# Point mutations at the interface between a nanobody and a BrnT family toxin

The surface that the nanobody (VHH) covers on its target, a BrnT family toxin from Rhizobium, consists mainly of β-strands and adjoining loops. It combines hydrophobic side chains, exposed backbone groups and charged residues of both signs.

Target sequence: MKIGGFDWDNGNWPKCGKHGLSKSQIESIFDGDVRVLDDSSDRDEEHRYRGIGKDGDDRYTFIVFCLRRKNRLTLLRPVSARYMHAKEVRHLEQQKA

Starting nanobody sequence: EVQLVESGGGVVQPGGSLRLSCAASGSIDNILAMAWYRQAPGKQRELVALIIDERSFTSADSVKGRFTISRVNAKDTVYLQMNSLRPEDTALYYCYMLLDRDGRQIEYWGQGTLVTVSS

Computed backbone of the complex, before any changes:
């Protein structure tokens, strides 16, 4: 379980899928590299990480996630996900030089 | 109480390598993530690399391909292998660990280790 898997409940689903990604598409992002852009702490609850990854169809996505510990496993908890717009992809690819 | 102790910083020429290490003092459980951050003079602290486990890790674009984060599961130790160092990598590098204690997430920060890349 490379981390123990994913944490889904009524607090993050279907909310995380509101931009049209399924659970399986969101989970597939973490089969590849996720480039963490920054992190932010929620003063009252959980640290969130913002990142860029690709789904199983090689499409760039923005992903926000946090971490939960359950039964000695660390789970990934997706918070939001959306596909990147074409101009965002072009900007990202120019930075790769 | 947990204290993080970094080591491995120093002065190195461009193109050189350093390996930073960080160990937790005391007994810790339930580590969610380990990371390295850096802060150059006059700039905001930035995430350099994050590791959750051996296969769930990532690094900032500016260091991708040059820096590698790793951890030793049995020792609560995190490393940063820094290769092909550049002057812009000059910064104070902080060890970071995120722990789950009783359902709450607690951050621990090291004091920092200075890396200077200059000819």

All structures and outcomes here come from computed predictions, with no affinity measured. Residues are numbered sequentially along each chain, not by an antibody scheme. Each mutant carries one mutation in the binder and is compared with the current lead, which is initially the starting design.

## The strand face and its flanking loops

Mutating Leu50 to His in CDR2 is predicted to be neutral. Leucine rests against target Tyr49, and histidine keeps that contact. Nearby, binder Arg55 and Phe57 gain contacts while binder Ile52 and Thr58 lose some, changes that may offset one another. The mutation is not carried forward.

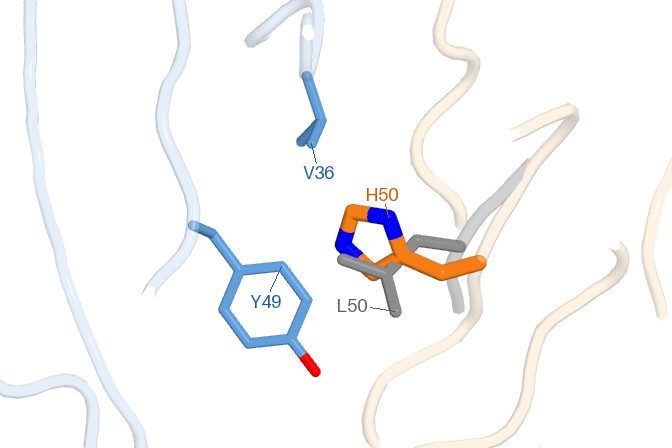
Leu50 to His beside target Val36 and Tyr49, with the old side chain in gray, the new one in orange and target residues in blue. The close-ups each come from a single predicted structure, whose polar contacts are dashed; the discussion ignores those that don't recur across predictions.

With Leu32 to Ser in CDR1, the modelled interaction gets weaker. Leucine lies against target Leu67, Arg68 and Arg69, whereas the mutant cannot be placed reliably on the target. Serine is probably too small and polar to cover the target leucine and the aliphatic parts of the arginines.

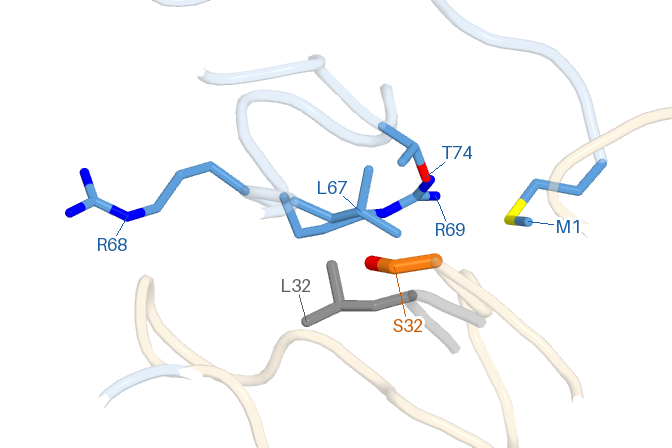
Leu32 to Ser, with target Leu67, Arg68, Arg69 and Thr74.

Gln105 to His in CDR3 is predicted to be deleterious. Glutamine contacts target Glu46 and hydrogen-bonds to the backbone of target His47 and Leu67. The mutant has no dependable binding geometry, perhaps because a rigid ring cannot put its polar atoms where the flexible amide does.

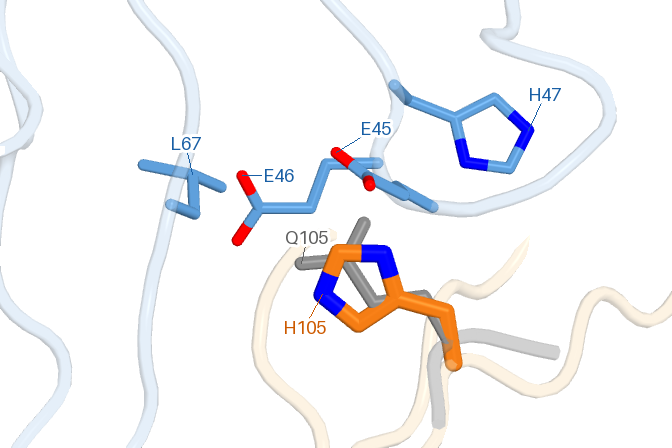
Gln105 to His, overlaid on the current lead's pose, with target Glu45, Glu46, His47 and Leu67.

Changing Ile52 to Met in CDR2 weakens the modelled interaction. Isoleucine sits against target Leu67 and Thr74, and with methionine the binder's position becomes uncertain. Both side chains are nonpolar, which suggests that hydrophobicity alone is insufficient here.

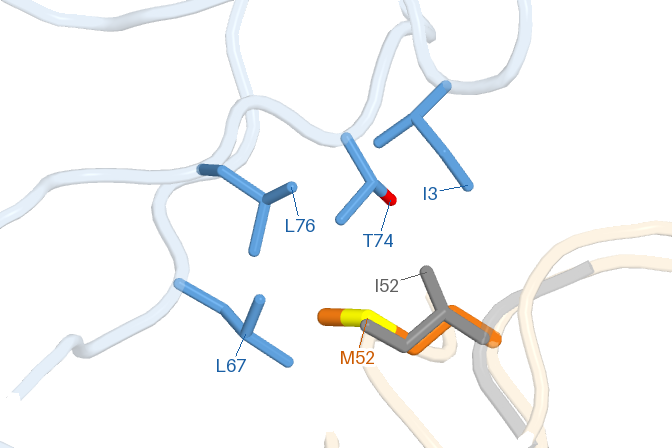
Ile52 to Met, overlaid on the current lead's pose, with target Ile3, Leu67, Thr74 and Leu76.

At the same position, Ile52 to Asn is also predicted to be deleterious. Asparagine is closer to isoleucine in length but would bring a polar amide up to target Leu67, and again no clear arrangement emerges. Together, the two mutants suggest a need for both a compact, β-branched shape and a nonpolar surface.

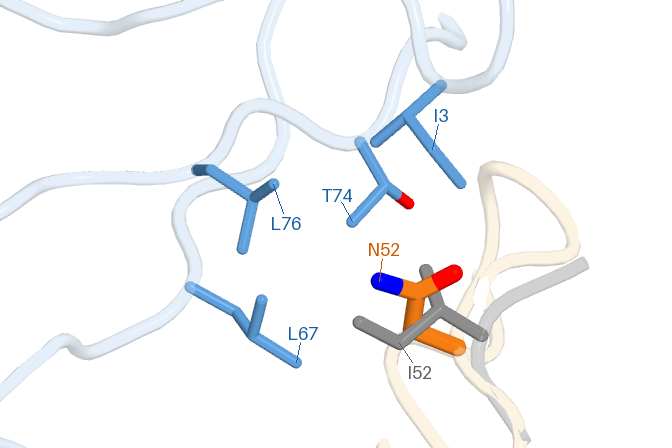
Ile52 to Asn, overlaid on the current lead's pose, with target Ile3, Leu67, Thr74 and Leu76.

The Asn30 to Thr mutant, in CDR1, has a weaker modelled interaction. Asparagine only grazes target Arg69, yet the mutant lacks a well-defined complex. Direct contacts do not explain this, although an effect on loop shape is possible. The starting design remains the current lead.

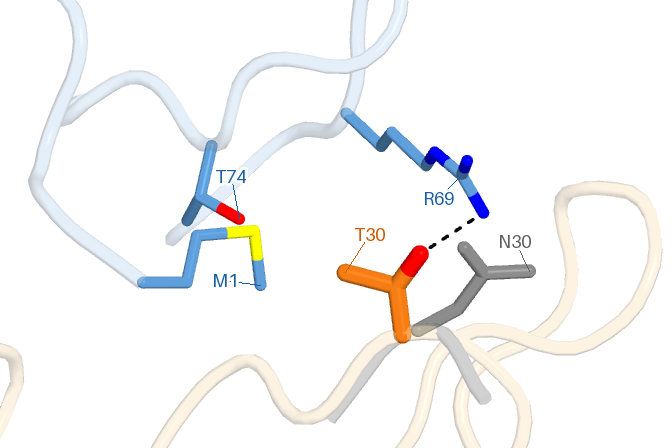
Asn30 to Thr, with target Met1, Arg69 and Thr74.

## The target's N-terminal segment

Ser56 to Arg in CDR2 is predicted to be strongly beneficial. Serine touches target Ile3, whereas arginine lies against target Gly4 and hydrogen-bonds to the backbone of target Gly4 and Thr74. A long side chain tipped with hydrogen-bond donors plausibly reaches backbone carbonyls that serine cannot.

Elsewhere, the backbones of binder Ile31 and Leu32 gain hydrogen bonds to target Thr74, and binder Ser59 bonds to target Arg35. Binder Thr58 loses its contact with target Val36, and binder Asp61 its salt bridge with target Arg35. Part of the benefit may therefore come from a resettling of the wider interface. This mutant becomes the current lead.

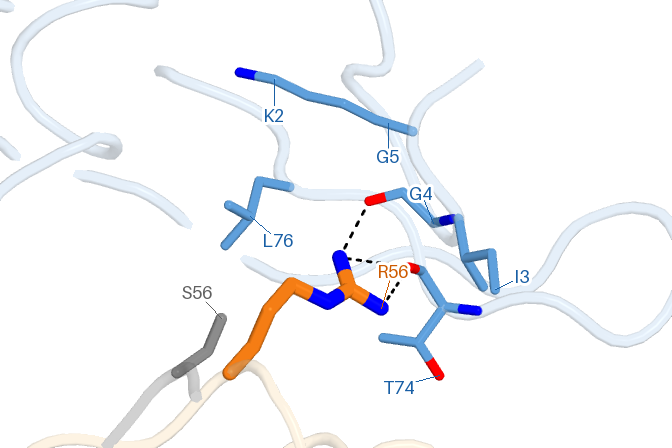
Ser56 to Arg, with target Lys2, Ile3, Gly4, Gly5, Thr74 and Leu76.

## CDR1 beside target Leu67 and Arg69

On the lead carrying Arg56, Asn30 to Ser makes the modelled interaction weaker. Both side chains make only marginal contact with target Arg69. The backbone of binder Ile31 loses its hydrogen bond to target Thr74, although the backbone of binder Asp29 gains one to target Arg69 and binder Thr58 regains target Val36. As with threonine, the cost may arise indirectly through the shape of CDR1.

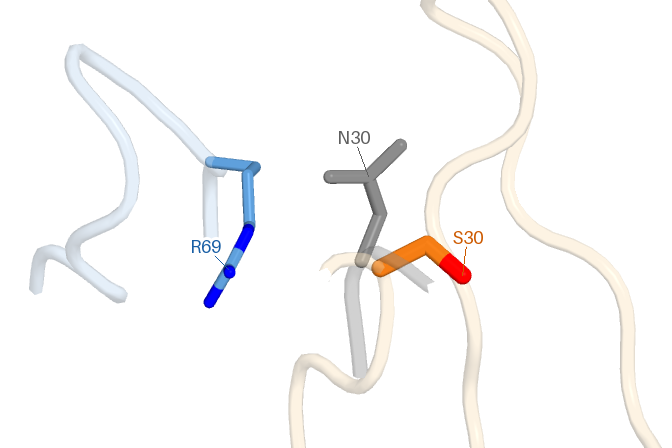
Asn30 to Ser, with target Arg69.

Ala33 to Ile, also in CDR1, is predicted to be strongly deleterious. Alanine just brushes target Leu67, and the mutant yields no trustworthy placement. The light contact need not mean that space is free: a larger, branched side chain may crowd the target or neighbouring binder residues. Neither of these CDR1 mutations is kept.

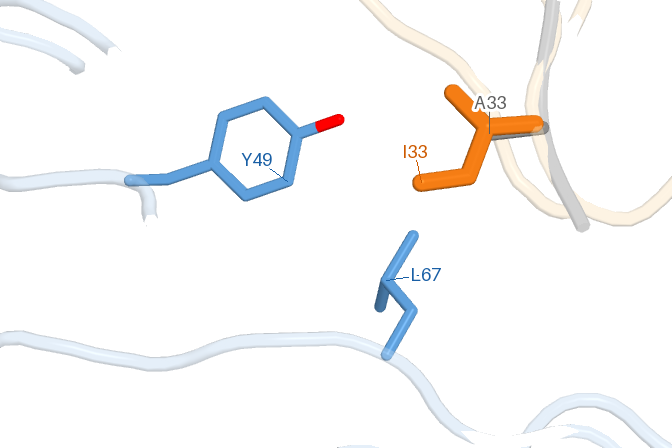
Ala33 to Ile, overlaid on the current lead's pose, with target Tyr49 and Leu67.

## The surface around target Val34 and Val36

With Thr58 to Leu in CDR2, the modelled interaction gets stronger. Threonine hydrogen-bonds to the backbone of target Val34, while leucine instead nestles against target Val34, Val36 and Phe65. Covering this hydrophobic patch probably outweighs the lost bond. In the binder framework, Tyr37 moves its hydrogen bond and packing from target Asp39 to Asp38. Target Arg35 gains contact with binder Asp61 and loses its bond to binder Ser59. The mutant, carrying Arg56 and Leu58, becomes the current lead.

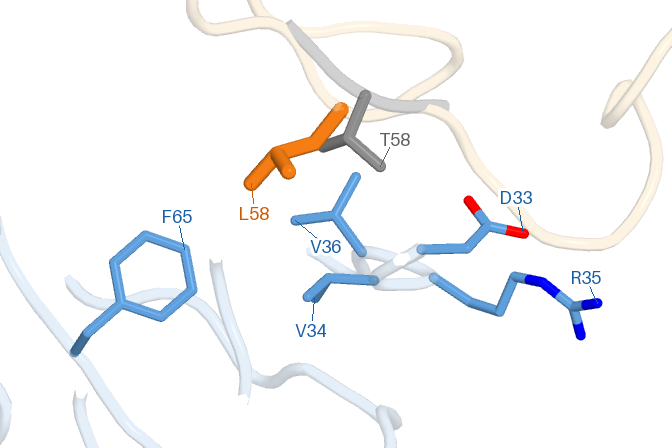
Thr58 to Leu, with target Asp33, Val34, Arg35, Val36 and Phe65.

## The strands bearing target Arg69 and Thr74

Mutating Leu32 to Trp makes the modelled interaction much weaker. In the current lead, this leucine contacts target Leu67, Arg68 and Arg69, and its backbone bonds to target Thr74. The mutant does not settle into a convincing complex, possibly because the indole is too bulky. Taken with the serine result, this points to a site suited to a medium-sized aliphatic side chain.

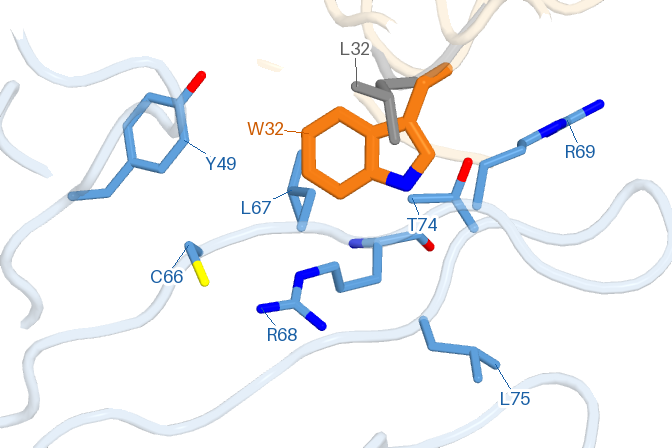
Leu32 to Trp, overlaid on the current lead's pose, with target residues including Tyr49, Leu67, Arg68, Arg69 and Thr74.

Asp53 to Glu in CDR2 is predicted to be beneficial. The aspartate touches target Lys2 and Ile3 in the starting design but has no persistent partner in the current lead. Glutamate forms a salt bridge with target Arg69, hydrogen-bonds to both the side chain and backbone of target Thr74, and lies against target Ile3, Leu73 and Thr74. Because the charge is unchanged, the extra reach is the likely cause.

Alongside it, binder Glu54 gains a backbone-to-backbone bond with target Lys2, and binder Arg55 engages target Ile3 and the backbone of target Phe30. Binder Arg56 gives up its bond to target Thr74, while binder Ile52 and Leu58 lose packing against target Leu76 and Val36, respectively. Glu53 joins Arg56 and Leu58 in the current lead.

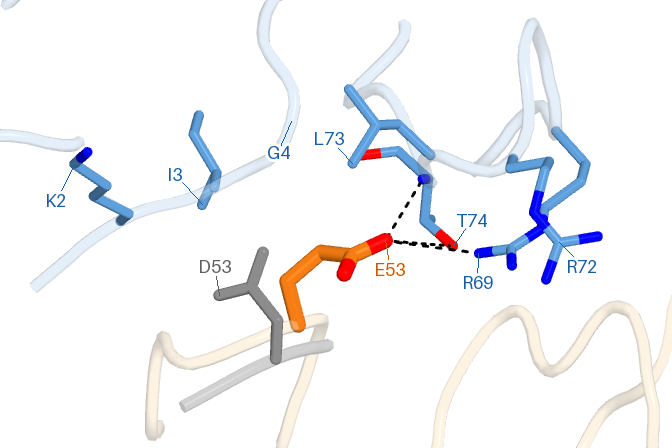
Asp53 to Glu, with target residues including Lys2, Ile3, Arg69, Leu73 and Thr74.

Ile31 to Tyr in CDR1 leaves the modelled interaction essentially unchanged. Either residue bonds to target Arg69 and Thr74 through its backbone, which may explain why the side chain matters little. Binder Asp29 adds a backbone bond to target Arg69 and binder Leu32 adds packing against target Thr74, without clear benefit. The lead keeps Ile31.

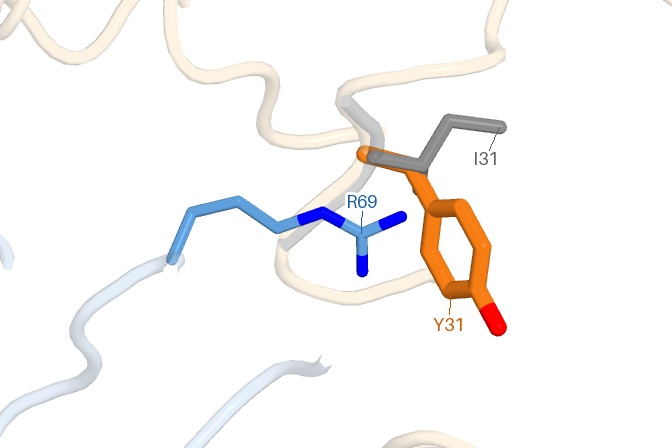
Ile31 to Tyr, with target Arg69.

The Asn30 to Asp mutation is predicted to be neutral. Contact with target Arg69 stays slight, and the backbone of binder Asp29 gains a bond to that arginine. Unlike serine and threonine, aspartate closely matches asparagine in shape and may preserve the loop's conformation, though the three mutants derive from different leads. The lead keeps Asn30.

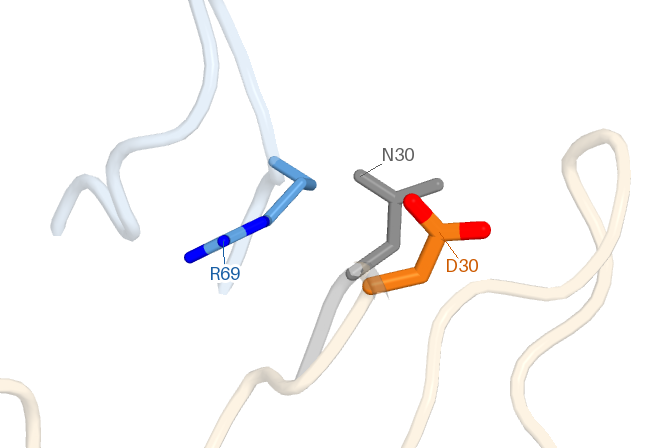
Asn30 to Asp, with target Arg69.

## The target loop facing CDR3

For Gln105 to Glu, the predicted effect is strongly deleterious. Glutamine bonds to the backbone of target His47 and Leu67, whereas the mutant's position on the target is unresolved. Glutamate has nearly the same shape but cannot donate hydrogen bonds from its side chain, and it would place a negative charge near target Glu45 and Glu46. With the histidine result, this suggests that the site favors a neutral amide of glutamine's length.

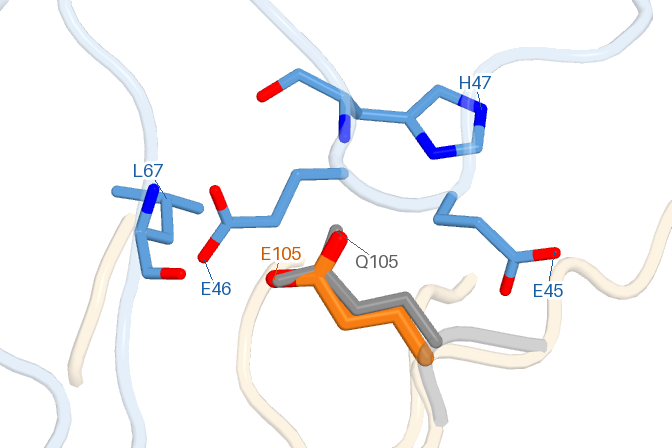
Gln105 to Glu, overlaid on the current lead's pose, with target Glu45, Glu46, His47 and Leu67.

## The patch beside target Phe30

With Phe57 to Ile in CDR2, the modelled interaction gets far weaker. The phenyl ring rests against target Phe30, Val34 and Val36, while isoleucine makes no lasting target contact, probably because it is too short to span the patch. Binder Leu47 also loses contact with target Leu37, binder Glu54 loses its backbone bond with target Lys2, and binder Tyr37 shifts its hydrogen bond back to target Asp39. Phe57 is retained.

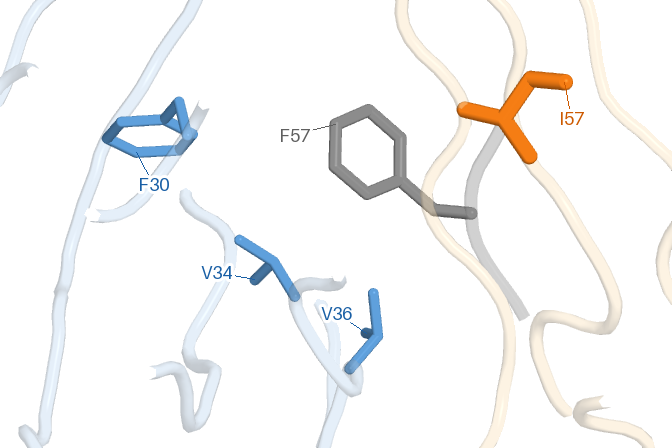
Phe57 to Ile, with target Phe30, Val34 and Val36.

## The interface as a whole

The best design combines Ser56 to Arg, Thr58 to Leu and Asp53 to Glu. Its modelled interaction is much stronger than that of the starting design, and its interface is predicted with confidence.

Final nanobody sequence: EVQLVESGGGVVQPGGSLRLSCAASGSIDNILAMAWYRQAPGKQRELVALIIEERRFLSADSVKGRFTISRVNAKDTVYLQMNSLRPEDTALYYCYMLLDRDGRQIEYWGQGTLVTVSS

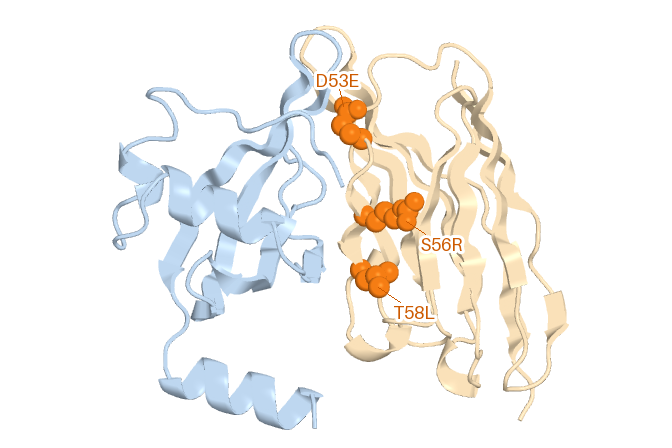
The final complex, with the target in pale blue, the binder in pale orange and the side chains that differ from the start as orange spheres.

The predictions favor closely fitted hydrophobic side chains in two regions. Around target Leu67, these are binder Leu32 and Ile52, with a small Ala33 alongside. Around target Val34 and Val36, they are binder Phe57 and Leu58, although the leucine's packing varies between leads and its clearest final contact is a backbone bond with target Val36.

Among polar binder residues, the predictions favor enough reach to engage the target backbone. Glu53 does this at target Thr74 while pairing with target Arg69, and Gln105 offers a neutral amide beside the target's acidic loop. Arginine is strongly preferred to serine at binder position 56 when introduced, although its initial contacts are not evident in the final complex.

Binder positions 31 and 50 tolerate tyrosine and histidine, respectively, and position 30 accepts asparagine or aspartate. The binder changes to avoid, according to the predictions, are serine or threonine at 30, a small polar or very bulky residue at 32, added bulk at 33, a flexible or polar replacement at 52, loss of the aromatic ring at 57, and a ring or negative charge at 105.